The target was an LTXXQ motif family protein from Flavobacterium: MKKIIALLALFFAFSVNVSAQDNSVQIEKNAKSDLEKLMTVITVENDMQMTFFNLFKKKHEGMLDSNATEASRREISRVIEAKLRATLTPQQTASLEKNKTVLAQLVGAPAPVASAKK

The starting design was a 69-residue minibinder: DEEDFNEKAQEKMKEFFREWYKRKGLGKDDKETGEEAFNKFFNGFDFDPEFDPDEFREFREEYRKYKAQ

Predicted complex (target, then binder):
């Protein structure tokens, strides 16, 4: 049963018209929070802070997309982790991996930390 | 209005990357500029599997040495 193929076809048909009008404020807020979390675990150079901020913005744009699925979020997480590893030194990457909760938050969807238990 | 420091720091890194990219990519000076390659690499949406993390890491190490001088 190939439900993923049908979902991908739907994504391709609708991906030409991405609407992220009111989500931009939430995306930036989430991206800034991610950058701040990263900076609690490693030192991020000033010339790289905007690069990481933009990376996290793109993550949240994809995660908050109304067409997002578990498969698309998992793929986004994989790419974000690969970009982090390529951008960070091996020492910075090792430090982040020691902090698995932060790493999971940085590469994954934002957890509903404050509101999940209502 | 107050993001001048980060933009200027990124501009300096882009200039250094342009020279580094030219040294590594022999015969590419008639193609895309180093600045365009930098923007694709650092600021792009591009999750390109052709991205070579070892070359990028090498650039980062060289730039850190340059800044520390």
């Amino acid at each position: 049963m190939k439900k993923i193929i049908a979902l991908l076809a739907l994504f391709f048909a609708f991906s030409v018209n991405v609407s992220a009008q009111d989500n931009s404020v939430q995306i930036e807020k989430n991206a800034k929070s991610d950058l701040e979390k990263l900076m609690t675990v490693i030192t991020v150079e000033n010339d790289m802070q905007m690069t990481f901020f933009n990376l996290f913005k793109k993550k949240h744009e994809g995660m908050l997309d109304s067409n997002a699925t578990e498969a698309s979020r998992r793929e986004i997480s994989r790419v974000i982790e690969a970009k982090l590893r390529a951008t960070l030194t091996p020492q910075q990457t090792a430090s982040l991996e020691k902090n698995k909760t932060v790493l999971a938050q940085l590469v994954g969807a934002p957890a509903p930390v404050a509101s999940a238990k209502k | 209005d107050e993001e001048d420091f980060n933009e200027k720091a990124q501009e300096k890194m882009k200039e250094f990357f342009r020279e580094w990219y030219k040294r590594k990519g022999l015969g590419k000076d008639d193609k895309e500029t180093g600045e365009e390659a930098f923007n694709k690499f650092f600021n792009g949406f591009d999750f390109d599997p052709e991205f070579d993390p070892d070359e990028f890491r090498e650039f980062r190490e060289e730039y850190r040495k340059y800044k520390a001088q």

The site lay mostly on target helices, combining nonpolar residues (Met48, Met50, Leu55, Ile76, Val79) with polar and charged ones (Asp47, Thr51, Lys58, Lys83, Thr87). Nothing here was measured: every structure and outcome is a computed prediction.

## Design 1: helix 1 and a loop

The changes were p.Gln10Asn in helix 1 and p.Gly27Lys, p.Asp30Glu and p.Glu32Leu in a loop. The starting binder had no reliable placement on the target, so its contacts were unknown. Bottom line on this set: poorer predicted binding. The variant could not be placed either, leaving no contacts to explain why.

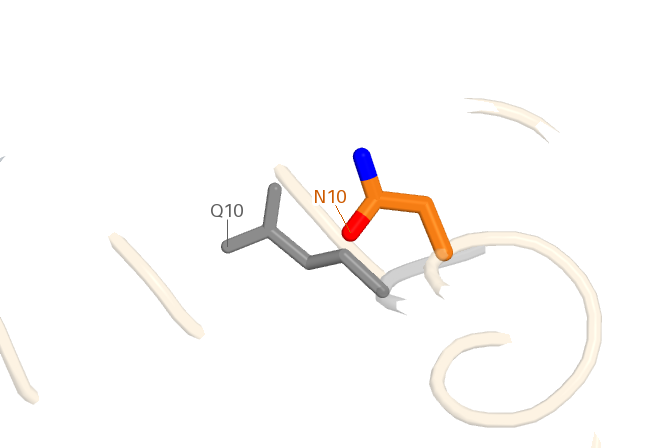
The p.Gln10Asn change, with no target residue near enough to draw; close-ups show old side chains in gray, new ones in orange and target residues in blue. Here and below, any dashes link polar atoms that lie close in one sampled model; the text counts only contacts that most of the models share.

## Design 2: position 60

Again from the start, p.Arg60Trp replaced a helix 3 arginine with no assignable contacts. The binder bearing it was predicted to engage the target more tightly, and became the best design so far. It now had a defined pose, with Trp60 against the target's Met48, Thr51 and Thr87 and hydrogen-bonded to Thr87. A broad, rigid indole probably anchored this patch better than a flexible, charged arginine.

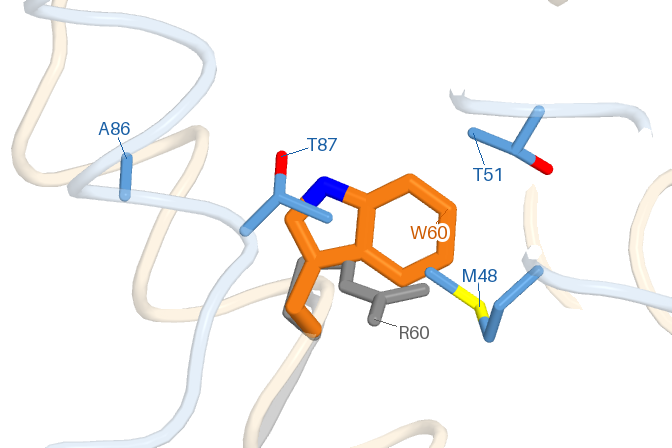
The p.Arg60Trp change with target Met48, Thr51, Ala86 and Thr87.

## Design 3: positions 13 and 51

Here p.Met13Ala shortened a helix 1 residue touching target Asp47, and p.Phe51Met replaced a loop ring resting on target Ala82 and Lys83. In terms of predicted binding, the pair was a step backward from the best design so far. The pose became uncertain. Lost nonpolar surface may have been the cause, though neither change was tried alone.

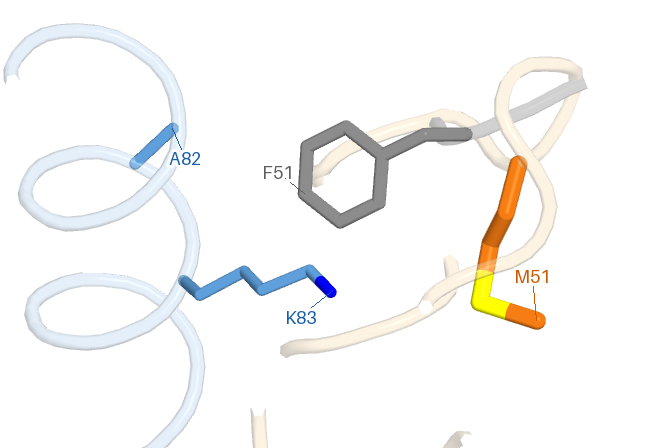
The p.Phe51Met change with target Ala82 and Lys83.

## Design 4: position 6

The loop residue altered by p.Asn6Asp had no consistent target contact. Introducing it gave no real shift in predicted binding, and it was set aside. Asp6 only grazed target Asn46, while binder Met13 lost touch with target Asp47, suggesting that neither contact counted for much.

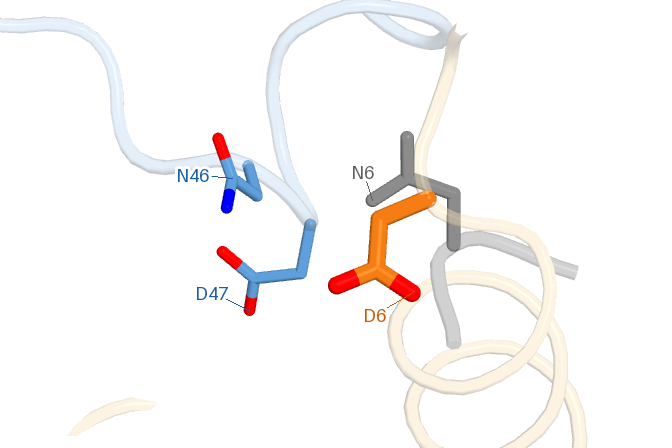
The p.Asn6Asp change with target Asn46 and Asp47.

## Design 5: positions 44 and 60

This design paired p.Gly44Trp, at a loop glycine whose backbone hydrogen-bonded to target Lys83, with p.Trp60Thr, which removed the indole from target Met48, Thr51 and Thr87. If tested, it would be expected to come out behind the best design so far. No dependable pose remained. Threonine was probably too small to cover the patch, but a bulky residue at 44 could also have distorted the loop.

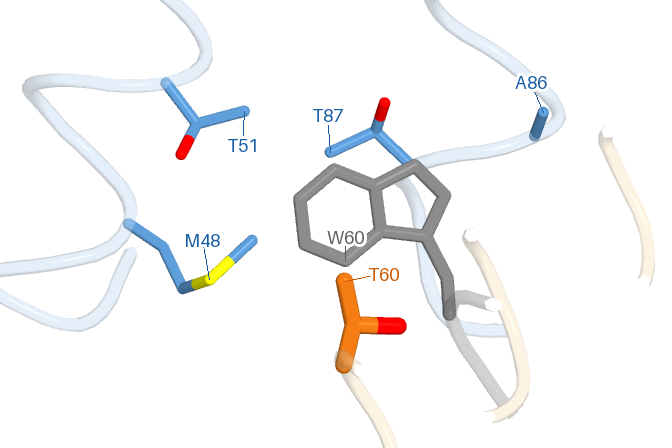
The p.Trp60Thr change with target Met48, Thr51, Ala86 and Thr87.

## Design 6: position 43

In helix 2, p.Asn43Leu replaced a residue lying against target Lys58. Set against the best design so far, the variant was about equal in predicted binding, and was not kept. Leu43 reached target Asn54 and Leu55 as well as Lys58, but the wider contact brought no clear benefit by itself.

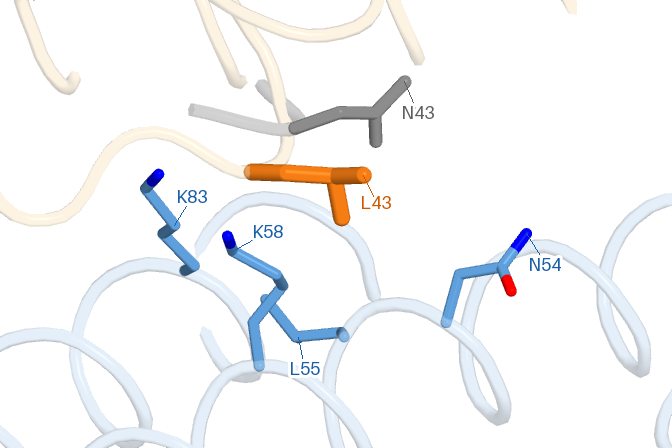
The p.Asn43Leu change with target Asn54, Leu55, Lys58 and Lys83.

## Design 7: position 47

With p.Phe47Tyr, a hydroxyl was added to a loop ring that sat on target Ile76 and Val79. Bottom line: predicted binding was essentially unaffected, and Phe47 stayed. Tyr47 held no lasting contact. The hydroxyl may have suited that greasy patch poorly, but the contact appeared dispensable at this stage.

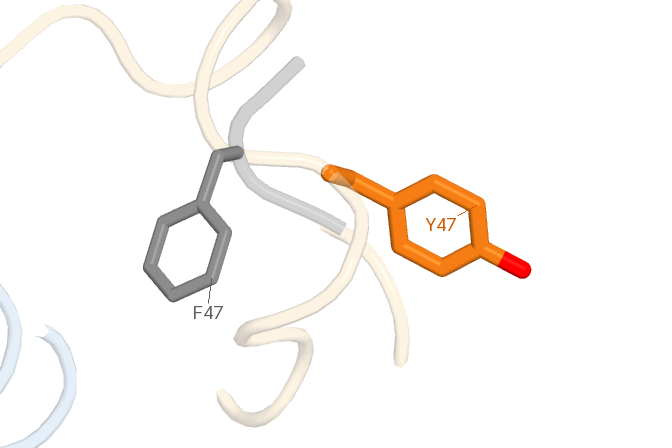
The p.Phe47Tyr change, with no target residue near enough to draw.

## Design 8: position 2

Near the binder's N-terminus, p.Glu2Thr removed a charge that had no regular partner on the target. The resulting binder was predicted to engage about as tightly as the best design so far, and was not kept. Thr2 also stayed clear of the target, which probably explained the indifference.

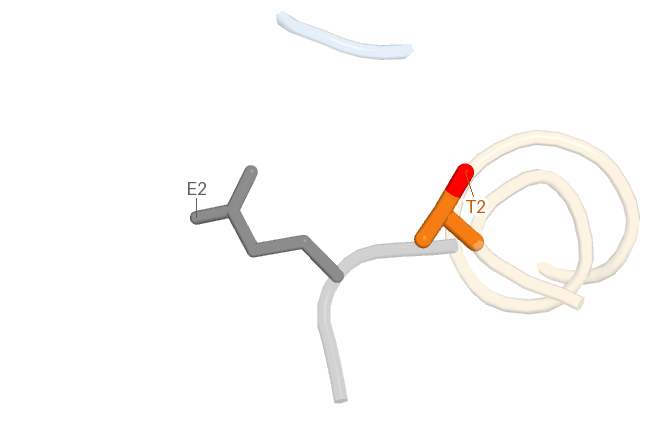
The p.Glu2Thr change, with no target residue near enough to draw.

## Design 9: position 10

The helix 1 glutamine replaced in p.Gln10Lys touched target Met50 and hydrogen-bonded to Thr51 and the backbone of Asp47. In terms of modelled binding, this was a step backward, and the binder could no longer be placed reliably. Lysine cannot accept hydrogen bonds as an amide does, and its charge may have sat badly beside Met50.

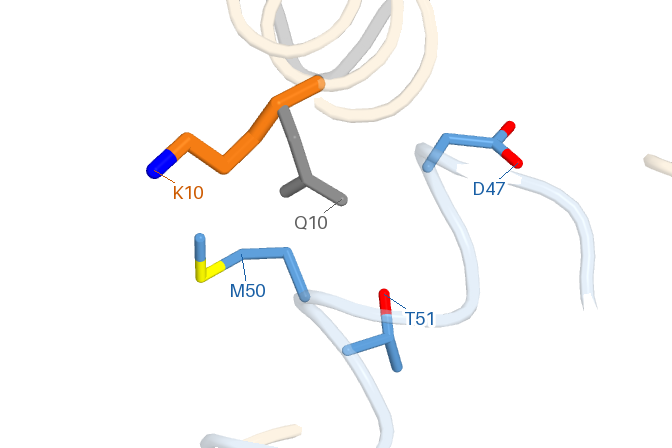
The p.Gln10Lys change with target Asp47, Met50 and Thr51.

## Design 10: position 45

Next, p.Phe45Ala removed a loop ring that contacted target Leu55, Lys58, Val79, Ile80 and Lys83. Introducing it produced little shift in predicted binding, and it was not adopted. Ala45 touched only Lys58, so the ring apparently contributed less than its many neighbours suggested.

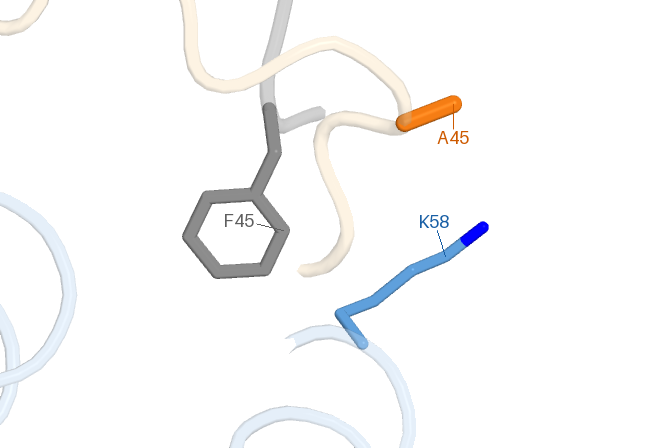
The p.Phe45Ala change with target Lys58.

## Design 11: positions 43 and 56

This design combined p.Asn43Leu, beside target Lys58, with p.Phe56Leu, at a helix 3 residue resting on target Lys83 and Ala86. If tested, it should come out ahead, by prediction, and it became the best design so far.

Leu43 again spanned target Asn54, Leu55 and Lys58, and Leu56 kept the ring's partners. Binder Phe42 gained target Thr51 and Leu55, while binder Met13 left Asp47. Since Leu43 alone had been neutral, the gain probably needed Leu56, alone or in combination; a smaller side chain there may have let helix 2 settle closer.

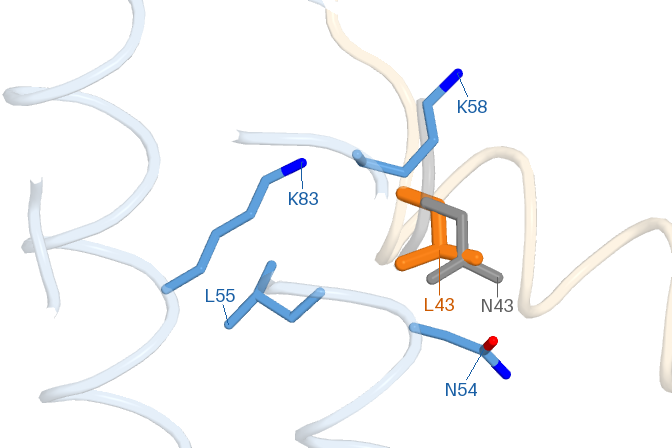
The p.Asn43Leu change with target Asn54, Leu55, Lys58 and Lys83.

## Design 12: position 1

The binder's first residue had no persistent target contact before p.Asp1Ser. Set against the best design so far, the variant was superior in predicted binding and took its place. Ser1 made no stable contact either, and binder Gly44 lost its backbone hydrogen bond to target Lys83. The contacts did not explain this gain.

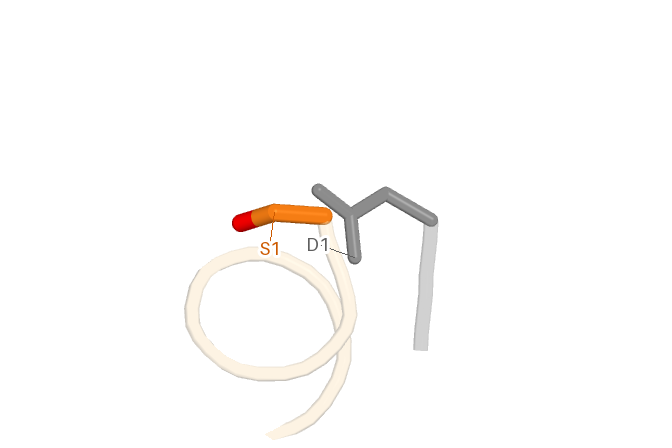
The p.Asp1Ser change, with no target residue near enough to draw.

## Design 13: positions 45 and 60

Here p.Phe45Trp enlarged a ring then touching target Lys58, Ile76, Val79, Ile80 and Lys83, and p.Trp60Tyr replaced the indole on target Met48, Thr51 and Thr87. Bottom line on the pair: much poorer predicted binding.

Trp45 merely brushed Lys58. Tyr60 kept Met48 and Thr87 but lost Thr51 and the hydrogen bond. Because position 45 had tolerated losing its ring, suspicion fell on Tyr60, though an oversized Trp45 could also have interfered.

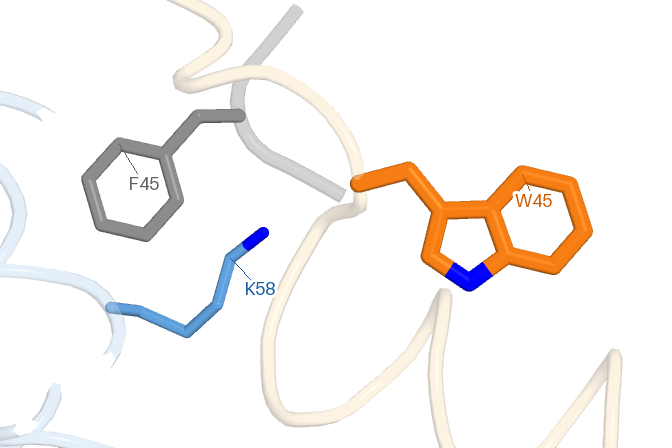
The p.Phe45Trp change with target Lys58.

## Design 14: helices 2 and 3

In helix 2, p.Phe41Ile altered a residue skimming target Lys83, and p.Leu43Val one touching target Asn54 and Lys58. In helix 3, p.Leu56Tyr sat by target Lys83 and Ala86, while p.Arg64Leu removed a contact with target Thr89 and a hydrogen bond to the Thr87 backbone.

This binder was predicted to engage far less tightly than the best design so far, and had no trustworthy pose. Beta-branched residues in a helix, renewed bulk at 56 and the lost hydrogen bond were all plausible, inseparable causes.

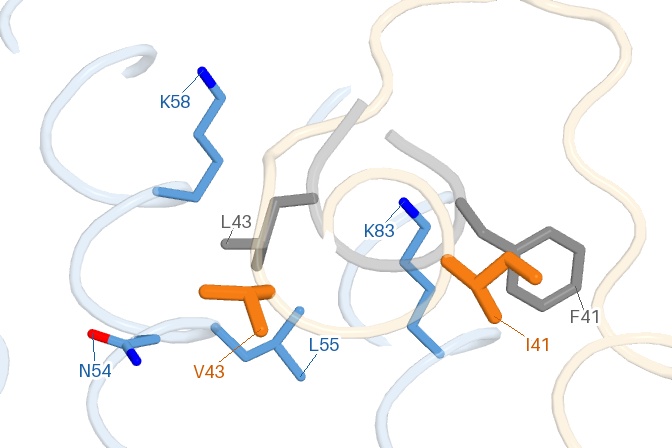
The p.Leu43Val and p.Phe41Ile changes with target Asn54, Leu55, Lys58 and Lys83.

## Design 15: position 10

With p.Gln10Phe, a ring replaced the amide that touched target Met50 and bonded to Thr51 and the Asp47 backbone. In terms of predicted binding, it was a step backward.

Phe10 lay against Met50 and Thr51 without either hydrogen bond. Binder Phe5 and Tyr63 gained contacts with target Asn46 and Asp47 respectively, and binder Gly44 regained its bond to target Lys83. In this background, those additions apparently did not repay the loss.

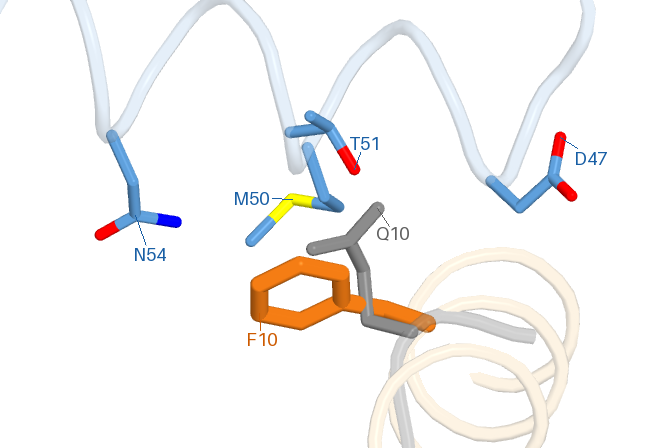
The p.Gln10Phe change with target Asp47, Met50, Thr51 and Asn54.

## Design 16: position 45

The change p.Phe45Glu put an acid in place of the ring contacting target Lys58, Ile76, Val79, Ile80 and Lys83. Introducing it gave no appreciable shift in predicted binding, so Phe45 remained for the next design. Binder Glu45 and Gly44 formed backbone hydrogen bonds with Lys58, which binder Leu43 no longer touched. As with alanine, the ring seemed expendable.

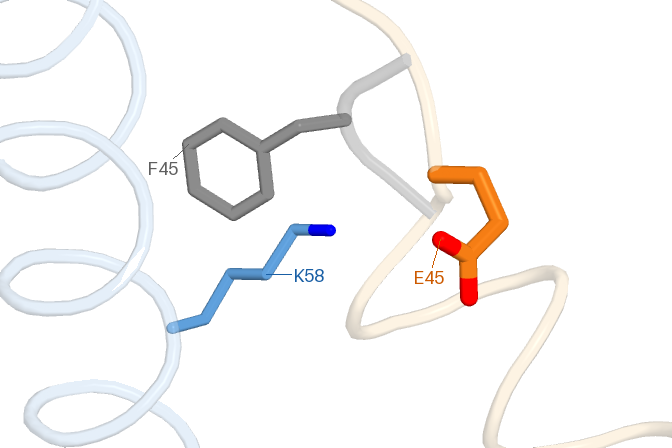
The p.Phe45Glu change with target Lys58.

## Design 17: positions 10 and 63

Here p.Gln10Glu charged the residue engaging target Asp47, Met50 and Thr51, and p.Tyr63Leu replaced a helix 3 residue in marginal contact with Asp47. If tested, the pair would be expected to finish far behind the best design so far. No clear pose survived. Glutamate cannot donate hydrogen bonds and might have repelled Asp47, though the effect of Leu63 was not isolated.

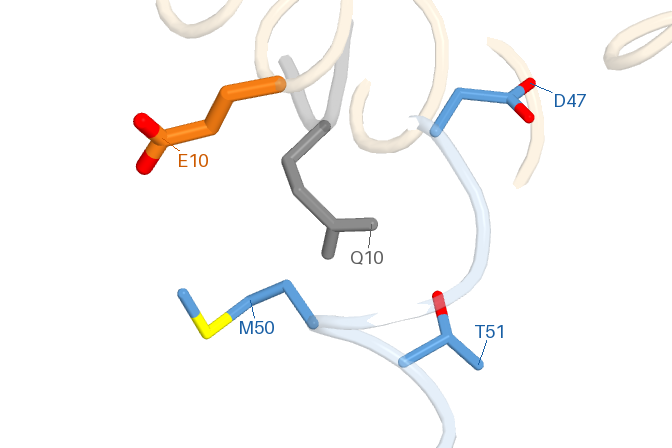
The p.Gln10Glu change with target Asp47, Met50 and Thr51.

## Design 18: positions 6, 10, 39 and 45

This design combined p.Asn6Asp, at a residue grazing target Asn46; p.Gln10Phe, by target Asp47, Met50 and Thr51; p.Asn39Asp, at a helix 2 residue without stable contacts; and p.Phe45Glu, at the ring spanning target Lys58, Ile76, Val79, Ile80 and Lys83. Set against the best design so far, it was superior in predicted binding and was kept.

Asp6 rested on Asn46, Phe10 on Met50, and Glu45 made a backbone hydrogen bond with Lys58; Asp39 stayed out of contact. Binder Phe5 newly met target Leu35, Gln49 and Met50, perhaps forming a nonpolar cluster with Phe10 that offset the lost amide. Singly, Phe10 had hurt, Asp6 and Glu45 had been neutral, and Asp39 was never tried, so no one change could take the credit.

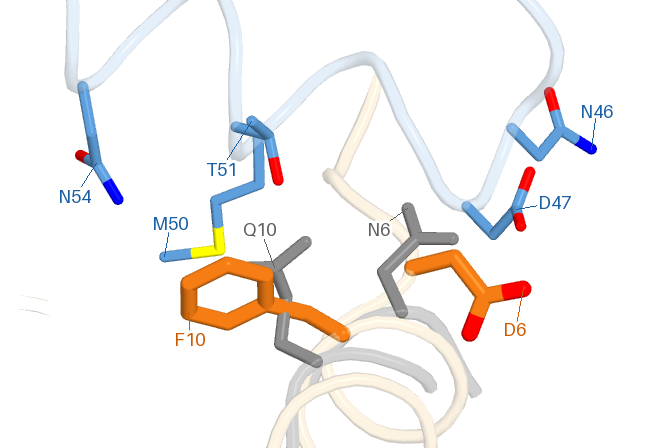
The p.Gln10Phe and p.Asn6Asp changes with target Asn46, Asp47, Met50, Thr51 and Asn54.

Design 18 was the overall best, with a confidently modelled interface and far better predicted binding than the start. It carried p.Asp1Ser, p.Asn6Asp, p.Gln10Phe, p.Asn39Asp, p.Asn43Leu, p.Phe45Glu, p.Phe56Leu and p.Arg60Trp.

Its sequence was: SEEDFDEKAFEKMKEFFREWYKRKGLGKDDKETGEEAFDKFFLGEDFDPEFDPDELREFWEEYRKYKAQ

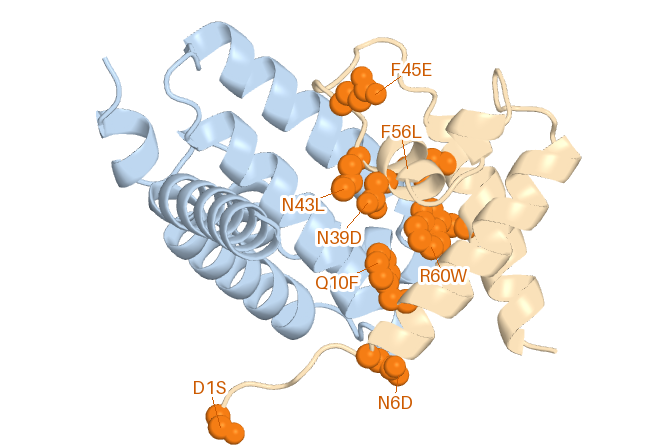
The final complex, with the target in pale blue, the binder in pale orange and side chains differing from the start as orange spheres.

Above all, the predictions favored tryptophan at binder position 60, covering target Met48, Thr51 and Thr87 and bonding to the last. Nonpolar side chains supplied much of the remaining interface: Phe5 and Phe10 around target Met50, Phe42 and Leu43 on target Leu55, Phe47 on target Ile76, Val79 and Ile80, and Phe51 and Leu56 along target Lys83.

The final model also paired the binder's backbone at 42 to 45 with target Lys83 and Lys58, and binder Arg64 with the target's Thr87 backbone. Binder Tyr63 hydrogen-bonded to target Asp47, and binder Lys67 formed salt bridges with target Glu45 and Asp47. These polar contacts were never probed singly.

At binder position 10, the predictions favored glutamine, or phenylalanine only alongside its companion changes, and argued against charge. Position 45 accepted alanine or glutamate. Designs with smaller residues at 60 or tryptophan at 44 or 45 fared worse, so those are best avoided, although they were only tried in pairs.